A single leucine, projecting from a helix of a bacterial phage tail assembly protein, sits ringed by side chains from both halves of an antibody Fv. That protein is our target, and the Fv is our binder. Every structure and binding effect here is inferred by computation, not observed.

The target: MIEIDGKNYELKYNLKRVEMIENATGTPVMAEISKNNAMLSLTALKTYFAYGLKEEGADAFVPTKTGLAMAEALIQNEGYLKVSGEVLEALERDCPFFFREG

The starting design: VH: QVQLKQSGPGLVAPSQSLSITCTVSGFSSTIRLISWVRQPPGKGLEWLGVIFSDGFTLYNSALKSRLTISKDNSKSQVFLKMNSLQSEDTARYYCASLGFYSYGKNYWGQGTSVTVSA VL: DVLMTQSPLSLPVSLGDQASISCRSSQSRPKSKLKSYLEWYLQKPGQSPKLLIYKISNLASGVPNRFSGSGSGTDFTLKISRVEAEDLGVYYCFQLFKDQFTFGGGTKLEIK

A model of the two together, with the target as the first chain:
């Protein structure tokens, strides 16, 4: 759960949002998870965050420009690792086939 | 099964360097980082630093000038090096895969007792 | 520099009691926009630490549900609904803030 200005947001991913991420970054999501293990570039991290961002209970995703601005602000205020952790947790929940249980 | 096995010297002279090896067996691809943690006798835990699977490192800012964490993926090993040891560095040193990014799983080495004696 | 202050330092209990351990972060009290990354560890005598709770309130694998975690901002609590002998040891909170990890000073749970 993510709180911004009194509103609650969540990260949600589905295959369509993952495809949009892949088109925007030029790199497969599975490849990033397998090879780079949470250490996305800042541009990639912001993109992953933005394409998953949804107000709790809303049908629509937050507009991409707004999501990118929110990602940047959160990274500056909370740190890279916390934002990266939120993205990876949501991806593993929603797209578990990118991740191996061991 | 994931296991972290530590090796290294137990007794170190003042001003010398400490080197400890952490060997990971049964490593899961979901374990993304290995941390080093120390505990002086009778005292609490102190986080020293972390290395990610791709080699990126973060260090405790208070100790950064004396610490190096590195890895050799071909041998599934992570290394801690600490320079300029003093008596205050006497502690049990652990490598660990902590809960962060591990979805509630954690693994700790057995610990290495290090004594810095005059 | 962020300090994690735990209270009490020592908590003597009888078996079956409820126990409550507090952890407070010294970071400036800005409301975090992300849920705080706060963990609890138990170190039993002679053993390595073991994860109990991650992201404030999630039980780690194999941890009984008599353990619970709560809190927000800079103030966090671990509760044990009925203390058992296997719960004795030193409890540490552990926080991530601005890419630094910090342990609390510890709380010793012991039989009175």
């Amino acid at each position: 759960m993510i709180e911004i200005d009194g509103k609650n947001y969540e990260l949600k991913y589905n295959l369509k949002r993952v495809e949009m991420i892949e088109n925007a970054t030029g790199t497969p999501v599975m490849a990033e998870i397998s090879k780079n293990n949470a250490m996305l570039s800042l541009t990639a991290l912001k993109t992953y965050f933005a394409y998953g961002l949804k107000e709790e209970g809303a049908d629509a995703f937050v507009p991409t420009k707004t999501g990118l601005a929110m990602a940047e602000a959160l990274i500056q205020n909370e740190g890279y690792l916390k934002v990266s952790g939120e993205v990876l947790e949501a991806l593993e929940r929603d797209c578990p086939f990118f991740f191996r249980e061991g | 099964q994931v296991q972290l096995k530590q090796s290294g010297p137990g007794l170190v002279a003042p001003s010398q360097s400490l080197s400890i090896t952490c060997t990971v067996s049964g490593f899961s691809s979901t374990i993304r980082l290995i941390s080093w943690v120390r505990q002086p006798p009778g005292k609490g835990l102190e986080w020293l630093g972390v290395i990610f699977s791709d080699g990126f490192t973060l260090y405790n800012s208070a100790l950064k000038s004396r610490l190096t964490i590195s890895k050799d993926n071909s041998k599934s090993q992570v290394f801690l090096k600490m320079n300029s040891l003093q008596s205050e560095d006497t502690a049990r040193y652990y490598c660990a895969s902590l809960g962060f990014y591990s979805y509630g799983k954690n693994y700790w080495g057995q610990g290495t007792s290090v004594t810095v004696s005059a | 520099d962020v300090l994690m202050t735990q209270s009490p330092l020592s908590l003597p209990v009888s078996l079956g009691d409820q126990a409550s351990i507090s952890c407070r972060s010294s970071q400036s009290r800005p409301k975090s926009k992300l849920k705080s990354y706060l963990e609890w560890y138990l170190q039993k005598p002679g053993q390595s630490p073991k994860l109990l709770i991650y992201k404030i309130s999630n039980l780690a694998s194999g941890v009984p549900n008599r353990f619970s975690g709560s809190g927000s901002g800079t103030d966090f609590t671990l509760k044990i609904s009925r203390v058992e002998a296997e719960d004795l040891g030193v409890y540490y909170c552990f926080q991530l803030f601005k890419d630094q990890f910090t342990f609390g000073g510890g709380t010793k749970l012991e039989i009175k």

Numbering runs sequentially along each chain, without an antibody scheme. Binder residues are always called heavy or light; all others, like that leucine, Leu81, are the target's. Each round challenges the incumbent, the best design so far.

Round 1 changes heavy Phe52 to Leu and light Lys33 to Arg. The phenylalanine, in CDR-H2, rests on Met39 and Leu81; the lysine, in CDR-L1, touches Ile4 and Leu74 and makes backbone hydrogen bonds to Glu3 and Glu78. Is the pair expected to enhance or reduce affinity?

Prediction: enhance it, giving a new incumbent. Heavy Leu52 keeps Met39, and light Arg33 lies against Glu3, still paired backbone to backbone. Contacts are mostly lost, so they do not explain the gain.

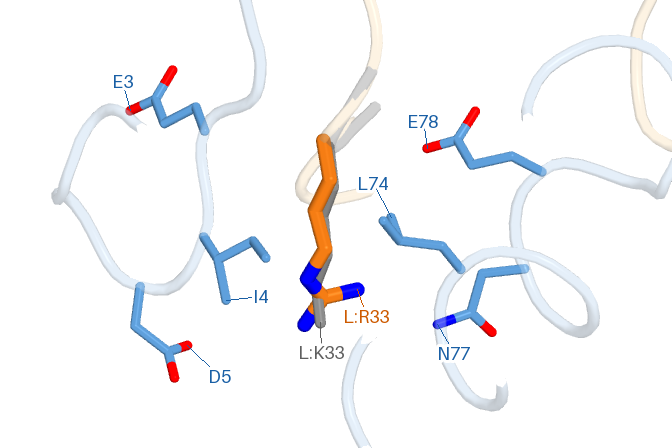
Light Lys33 to Arg near Glu3, Leu74 and Glu78, with the old side chain gray, the new orange and target residues blue. Throughout, dashed lines are the polar contacts of just the one model drawn; the text goes by what most predictions agree on, which may be fewer bonds.

Round 2 changes heavy Leu52, which touches Met39, to Ile. Suppose I claim this is a better binder. Do you agree?

Prediction: disagree; it is about equal, and the incumbent stays. Isoleucine also reaches Met39, which apparently accepts either hydrophobic shape.

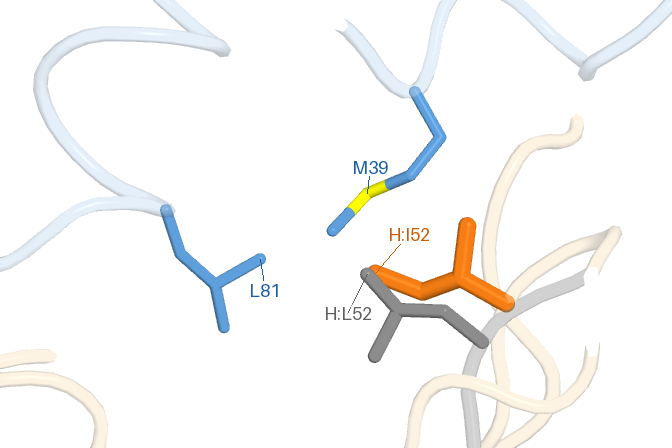
Heavy Leu52 to Ile beside Met39 and Leu81.

Round 3 pairs heavy Leu52 to Ile, at the Met39 contact, with light Lys35 to Arg, where the lysine grazes Met1 and Lys82. Should we expect binding to change?

Prediction: it stays much as it is, and neither mutation is kept. Heavy Ile52 adds Leu81 and a backbone bond to Asn37, while light Arg35 remains peripheral, probably too loosely engaged to matter.

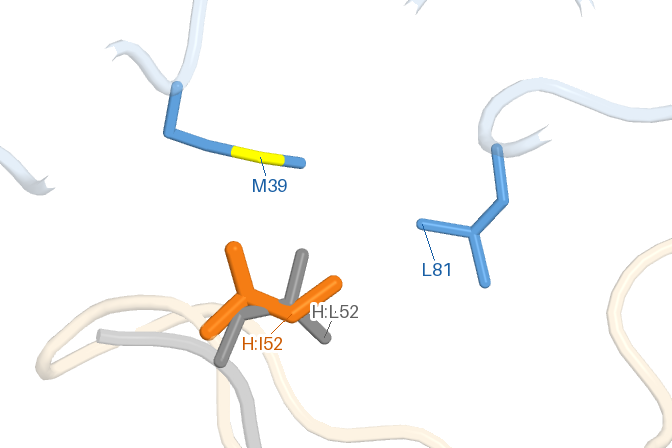
Heavy Leu52 to Ile, with Met39 and Leu81.

Round 4 changes heavy Ser29, which brushes Arg100 and Glu101, to Leu, and heavy Asp54, which leans on Met39, to Asn. Would this be a step backward?

Prediction: more like standing still, so the incumbent remains. Heavy Asn54 adds contact with Asn36 and a hydrogen bond to the Met39 backbone, while heavy Leu29 finds no steady partner. Both could be neutral, or they could cancel.

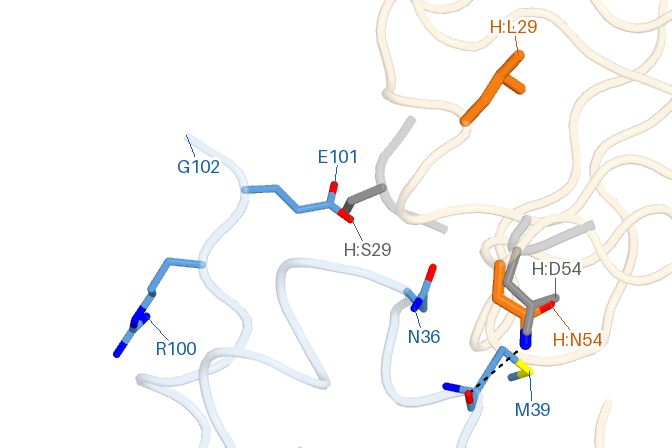
Heavy Asp54 to Asn and heavy Ser29 to Leu, with Asn36, Met39, Arg100 and Glu101.

Round 5 changes light Leu96, a CDR-L3 residue nestled against Leu81 and Lys82, to Phe. Would binding get stronger?

Prediction: no, it would weaken greatly, and the mutation is dropped. The complex cannot be placed with confidence, so crowding by the larger ring is only a guess.

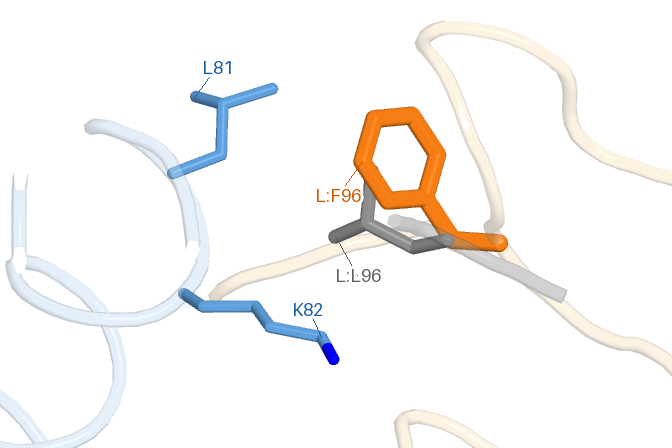
Light Leu96 to Phe beside Leu81 and Lys82.

Round 6 combines heavy Leu52 to Ile, at Met39, with light Leu96 to Phe, at Leu81 and Lys82. Does the antibody bind more or less avidly?

Prediction: far less avidly, it seems; the incumbent holds. Heavy Ile52 touches Met39 and Leu81, but light Phe96 keeps only Lys82. The binder shifts, breaking light-chain bonds to the backbones of Glu78 and Tyr80. Since the isoleucine alone is neutral, the ring is the likely culprit.

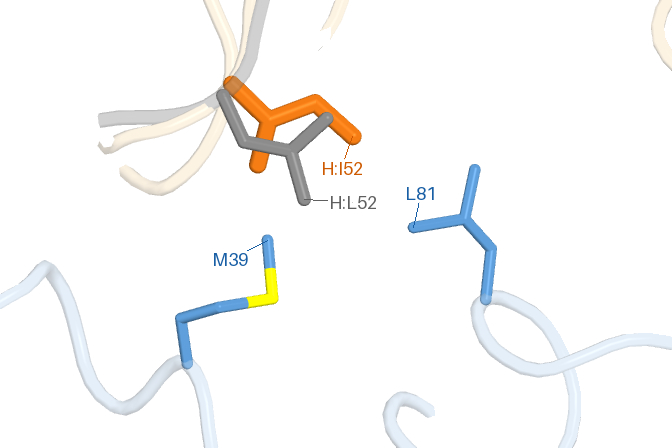
Heavy Leu52 to Ile near Met39 and Leu81.

Round 7 changes only heavy Asp54, resting on Met39, to Asn. Do we expect affinity to rise or fall?

Prediction: a large rise, and this becomes the incumbent. Heavy Asn54 touches Asn36 and Met39 and hydrogen-bonds to Tyr80 and the backbones of Met39 and Leu40. An amide can donate hydrogen bonds where a carboxylate only accepts, which probably suits this exposed loop. The backbones of heavy Ser29 and heavy Ile31 also gain bonds to Asn37. Round 4 differs only by heavy Leu29, which evidently cancels the benefit.

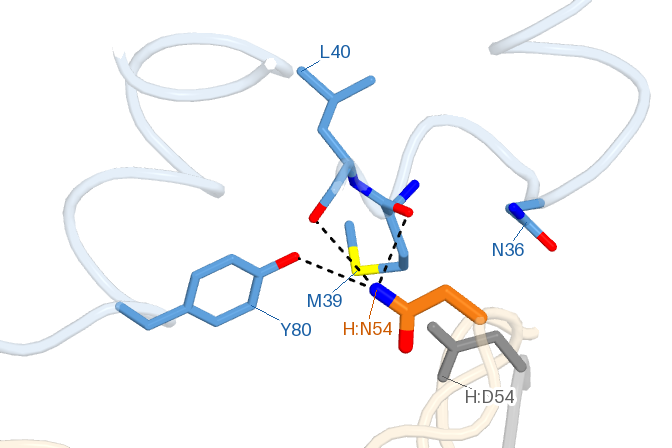
Heavy Asp54 to Asn among Asn36, Met39, Leu40 and Tyr80.

Round 8 changes heavy Leu52, now against Tyr80 and Leu81, to Phe, and heavy Ser53, bonded to the Asn36 backbone, to Tyr. The claim is that this binds better. Agree or disagree?

Prediction: disagree; it binds worse and is set aside. Heavy Phe52 meets Met39 and Leu81, heavy Tyr53 trades Asn36 for the target's Lys35, and CDR-H1 loses hydrogen bonds to Asn37. The combined bulk may disturb the fit against this edge.

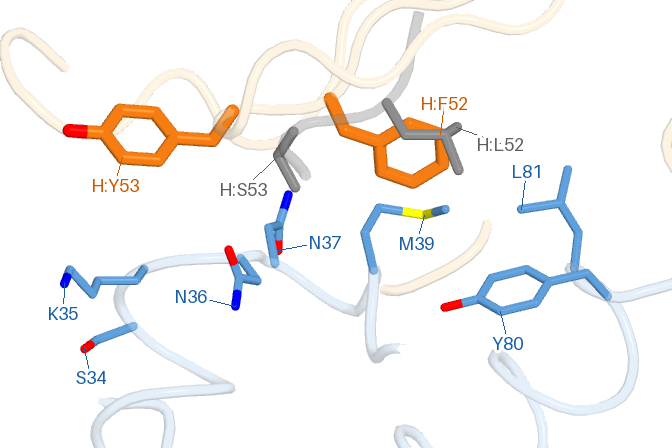
Heavy Ser53 to Tyr and heavy Leu52 to Phe, with target Lys35, Asn36, Met39, Tyr80 and Leu81.

Round 9 changes heavy Leu52, that neighbor of Tyr80 and Leu81, to Glu. Should this leave binding intact or change it?

Prediction: change it, much for the worse, so leucine stays. Heavy Glu52 touches Met39 instead, and heavy Arg32 loses its salt bridge to Glu92. Placing a charge among hydrophobic side chains probably costs it water without supplying a partner.

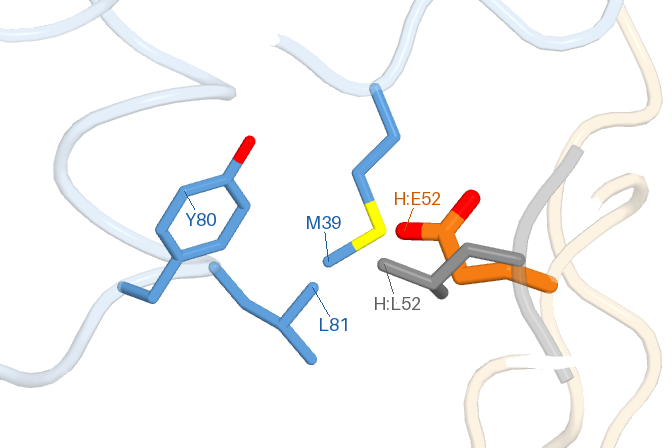
Heavy Leu52 to Glu beside Met39, Tyr80 and Leu81.

Round 10 changes heavy Ser53 to Thr, heavy Leu58 to Phe and, in CDR-H3, heavy Tyr103 to His. The old residues contact Asn36, Leu81 and Glu92, respectively. Would this set the binder back?

Prediction: no, it is a step forward, and all three join the incumbent. Heavy Thr53 and heavy His103 preserve their predecessors' hydrogen bonds, heavy Phe58 spans Tyr80 and Leu81, and light Lys35 gains a salt bridge to Glu86. Broader aromatic packing is a plausible reason, but no mutation is isolated.

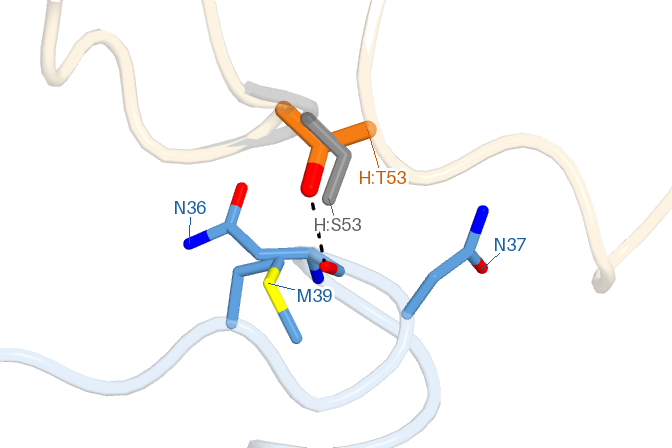
Heavy Ser53 to Thr near Asn36, Asn37 and Met39.

Round 11 changes light Leu96, on Leu81 and Lys82, to Arg, and light Lys98, which touches Asn77 and pairs backbones with Glu78, to Gln. With these, would the grip tighten?

Prediction: no, it would weaken sharply, and both are discarded. No reliable arrangement emerges to inspect. Still, arginine, like phenylalanine, may be too large for light position 96, and it would bring positive charge near Lys82.

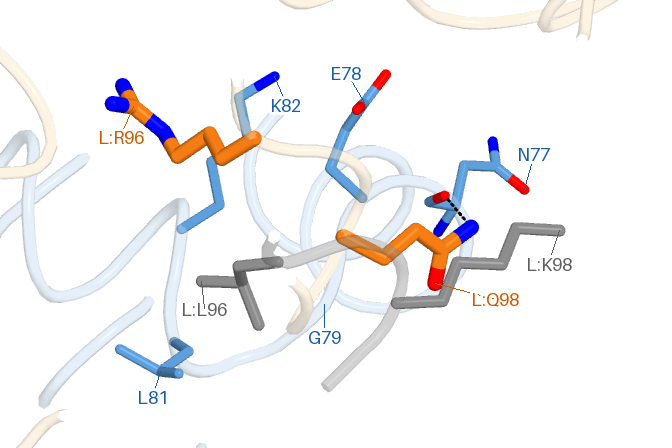
Light Lys98 to Gln and light Leu96 to Arg, with Asn77, Glu78, Leu81 and Lys82.

Round 12 changes heavy Phe58, covering Tyr80 and Leu81, to Tyr, and light Asp99, hydrogen-bonded to their backbones, to Glu. Is binding more avid afterward, or less?

Prediction: less avid, it seems, so the incumbent stands. Light Glu99 keeps the same contacts, but heavy Tyr58 only skims Tyr80, and the Glu86 salt bridge goes. The added hydroxyl or the longer acid could be responsible.

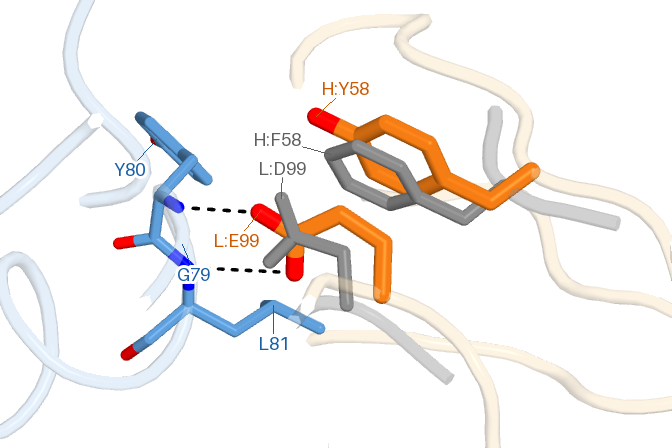
Light Asp99 to Glu and heavy Phe58 to Tyr around Gly79, Tyr80 and Leu81.

Round 13 returns heavy Thr53, bonded to Asn36, to Ser, and light Arg33, contacting Glu3, Leu74 and Glu78, to Lys. Is that expected to enhance or reduce affinity?

Prediction: neither, and the incumbent is retained. Heavy Ser53 still bonds to Asn36, and light Lys33 keeps only its backbone pairing with Glu3. Those bonds may matter more than the choice between similar side chains.

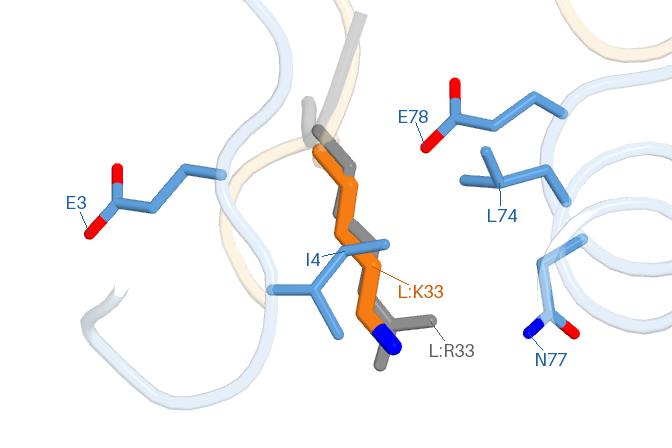
Light Arg33 to Lys near Glu3, Leu74 and Glu78.

Round 14 changes heavy Phe100, on Leu81, to Ala; light Lys55, salt-bridged to Glu89, to His; and light Asp99, bonded to the Tyr80 and Leu81 backbones, to Leu. Is this a step backward?

Prediction: yes, binding worsens greatly, and none is kept. Heavy Ala100 leaves Leu81, light His55 offers Glu89 a hydrogen bond in place of the salt bridge, and light Leu99 hardly reaches Tyr80. Lost packing, charge pairing and hydrogen bonds at the helix's start could all contribute.

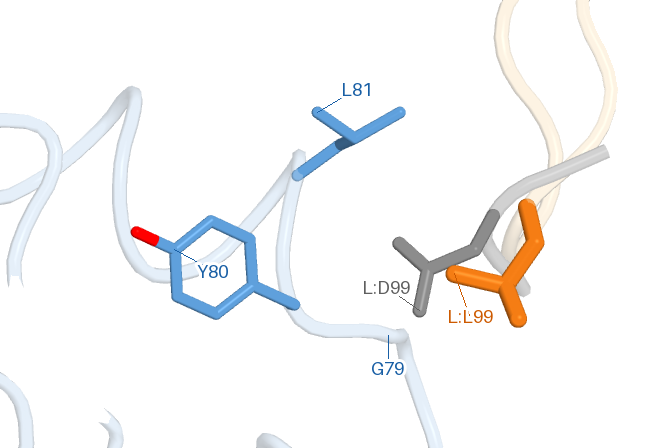
Light Asp99 to Leu beside Gly79, Tyr80 and Leu81.

Round 15 changes heavy Ile31, whose backbone bonds to Asn37, to Leu; heavy Phe58, on Tyr80 and Leu81, to Tyr; and heavy Tyr101, which touches Leu88 and bonds to the Leu81 and Gly85 backbones, to Glu. I claim a better binder. Do you agree?

Prediction: disagree; it is about equal, and the incumbent stays. Heavy Leu31 keeps its bond and heavy Tyr58 keeps Tyr80. Heavy Glu101 lies on Gly85 and Leu88 but loses the hydrogen bonds and approaches the like-charged Glu92. The contacts do not explain why this is tolerated.

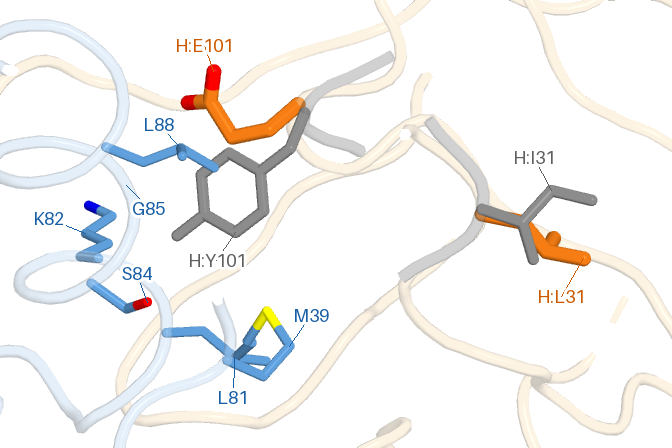
Heavy Tyr101 to Glu and heavy Ile31 to Leu, with Met39, Leu81, Gly85 and Leu88.

The best design is therefore that of round 10, predicted to bind far better than the start, with a confidently modelled interface. It carries heavy Leu52, heavy Thr53, heavy Asn54, heavy Phe58, heavy His103 and light Arg33.

Its sequence: VH: QVQLKQSGPGLVAPSQSLSITCTVSGFSSTIRLISWVRQPPGKGLEWLGVILTNGFTFYNSALKSRLTISKDNSKSQVFLKMNSLQSEDTARYYCASLGFYSHGKNYWGQGTSVTVSA VL: DVLMTQSPLSLPVSLGDQASISCRSSQSRPKSRLKSYLEWYLQKPGQSPKLLIYKISNLASGVPNRFSGSGSGTDFTLKISRVEAEDLGVYYCFQLFKDQFTFGGGTKLEIK

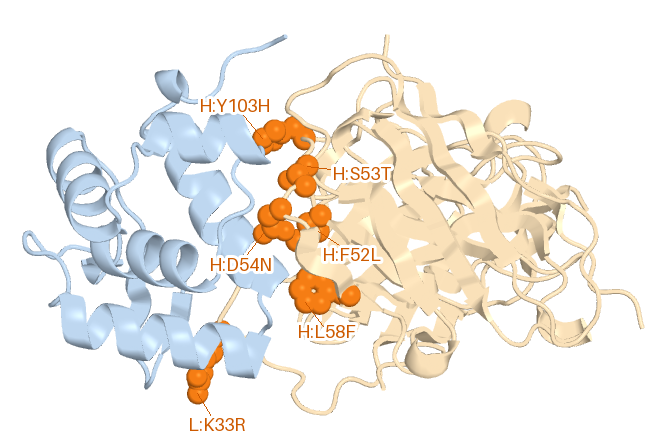
The final complex, target pale blue and binder pale orange, with side chains that differ from the start as orange spheres.

So what does this target want? The predictions favor a hydrophobic collar around Leu81 and neighboring Tyr80: leucine at heavy 52 (isoleucine does as well where tried), leucine at light 96, and phenylalanines at heavy 58, heavy 100 and the unvaried light 101. Beside it, they favor hydrogen bonds to exposed backbone, above all from asparagine at heavy 54, the only gain traced to a single mutation. The best design also keeps a small hydroxyl residue at heavy 53, aspartate at light 99, and positive charges facing Glu86, Glu89 and Glu92, though their separate worth is untested.

The predictions disfavor an acid at heavy 52, phenylalanine at light 96, and leucine at heavy 29 alongside heavy Asn54. Less certainly, because these come with other mutations, they also discourage arginine at light 96, tyrosine at heavy 53, and replacing light Asp99.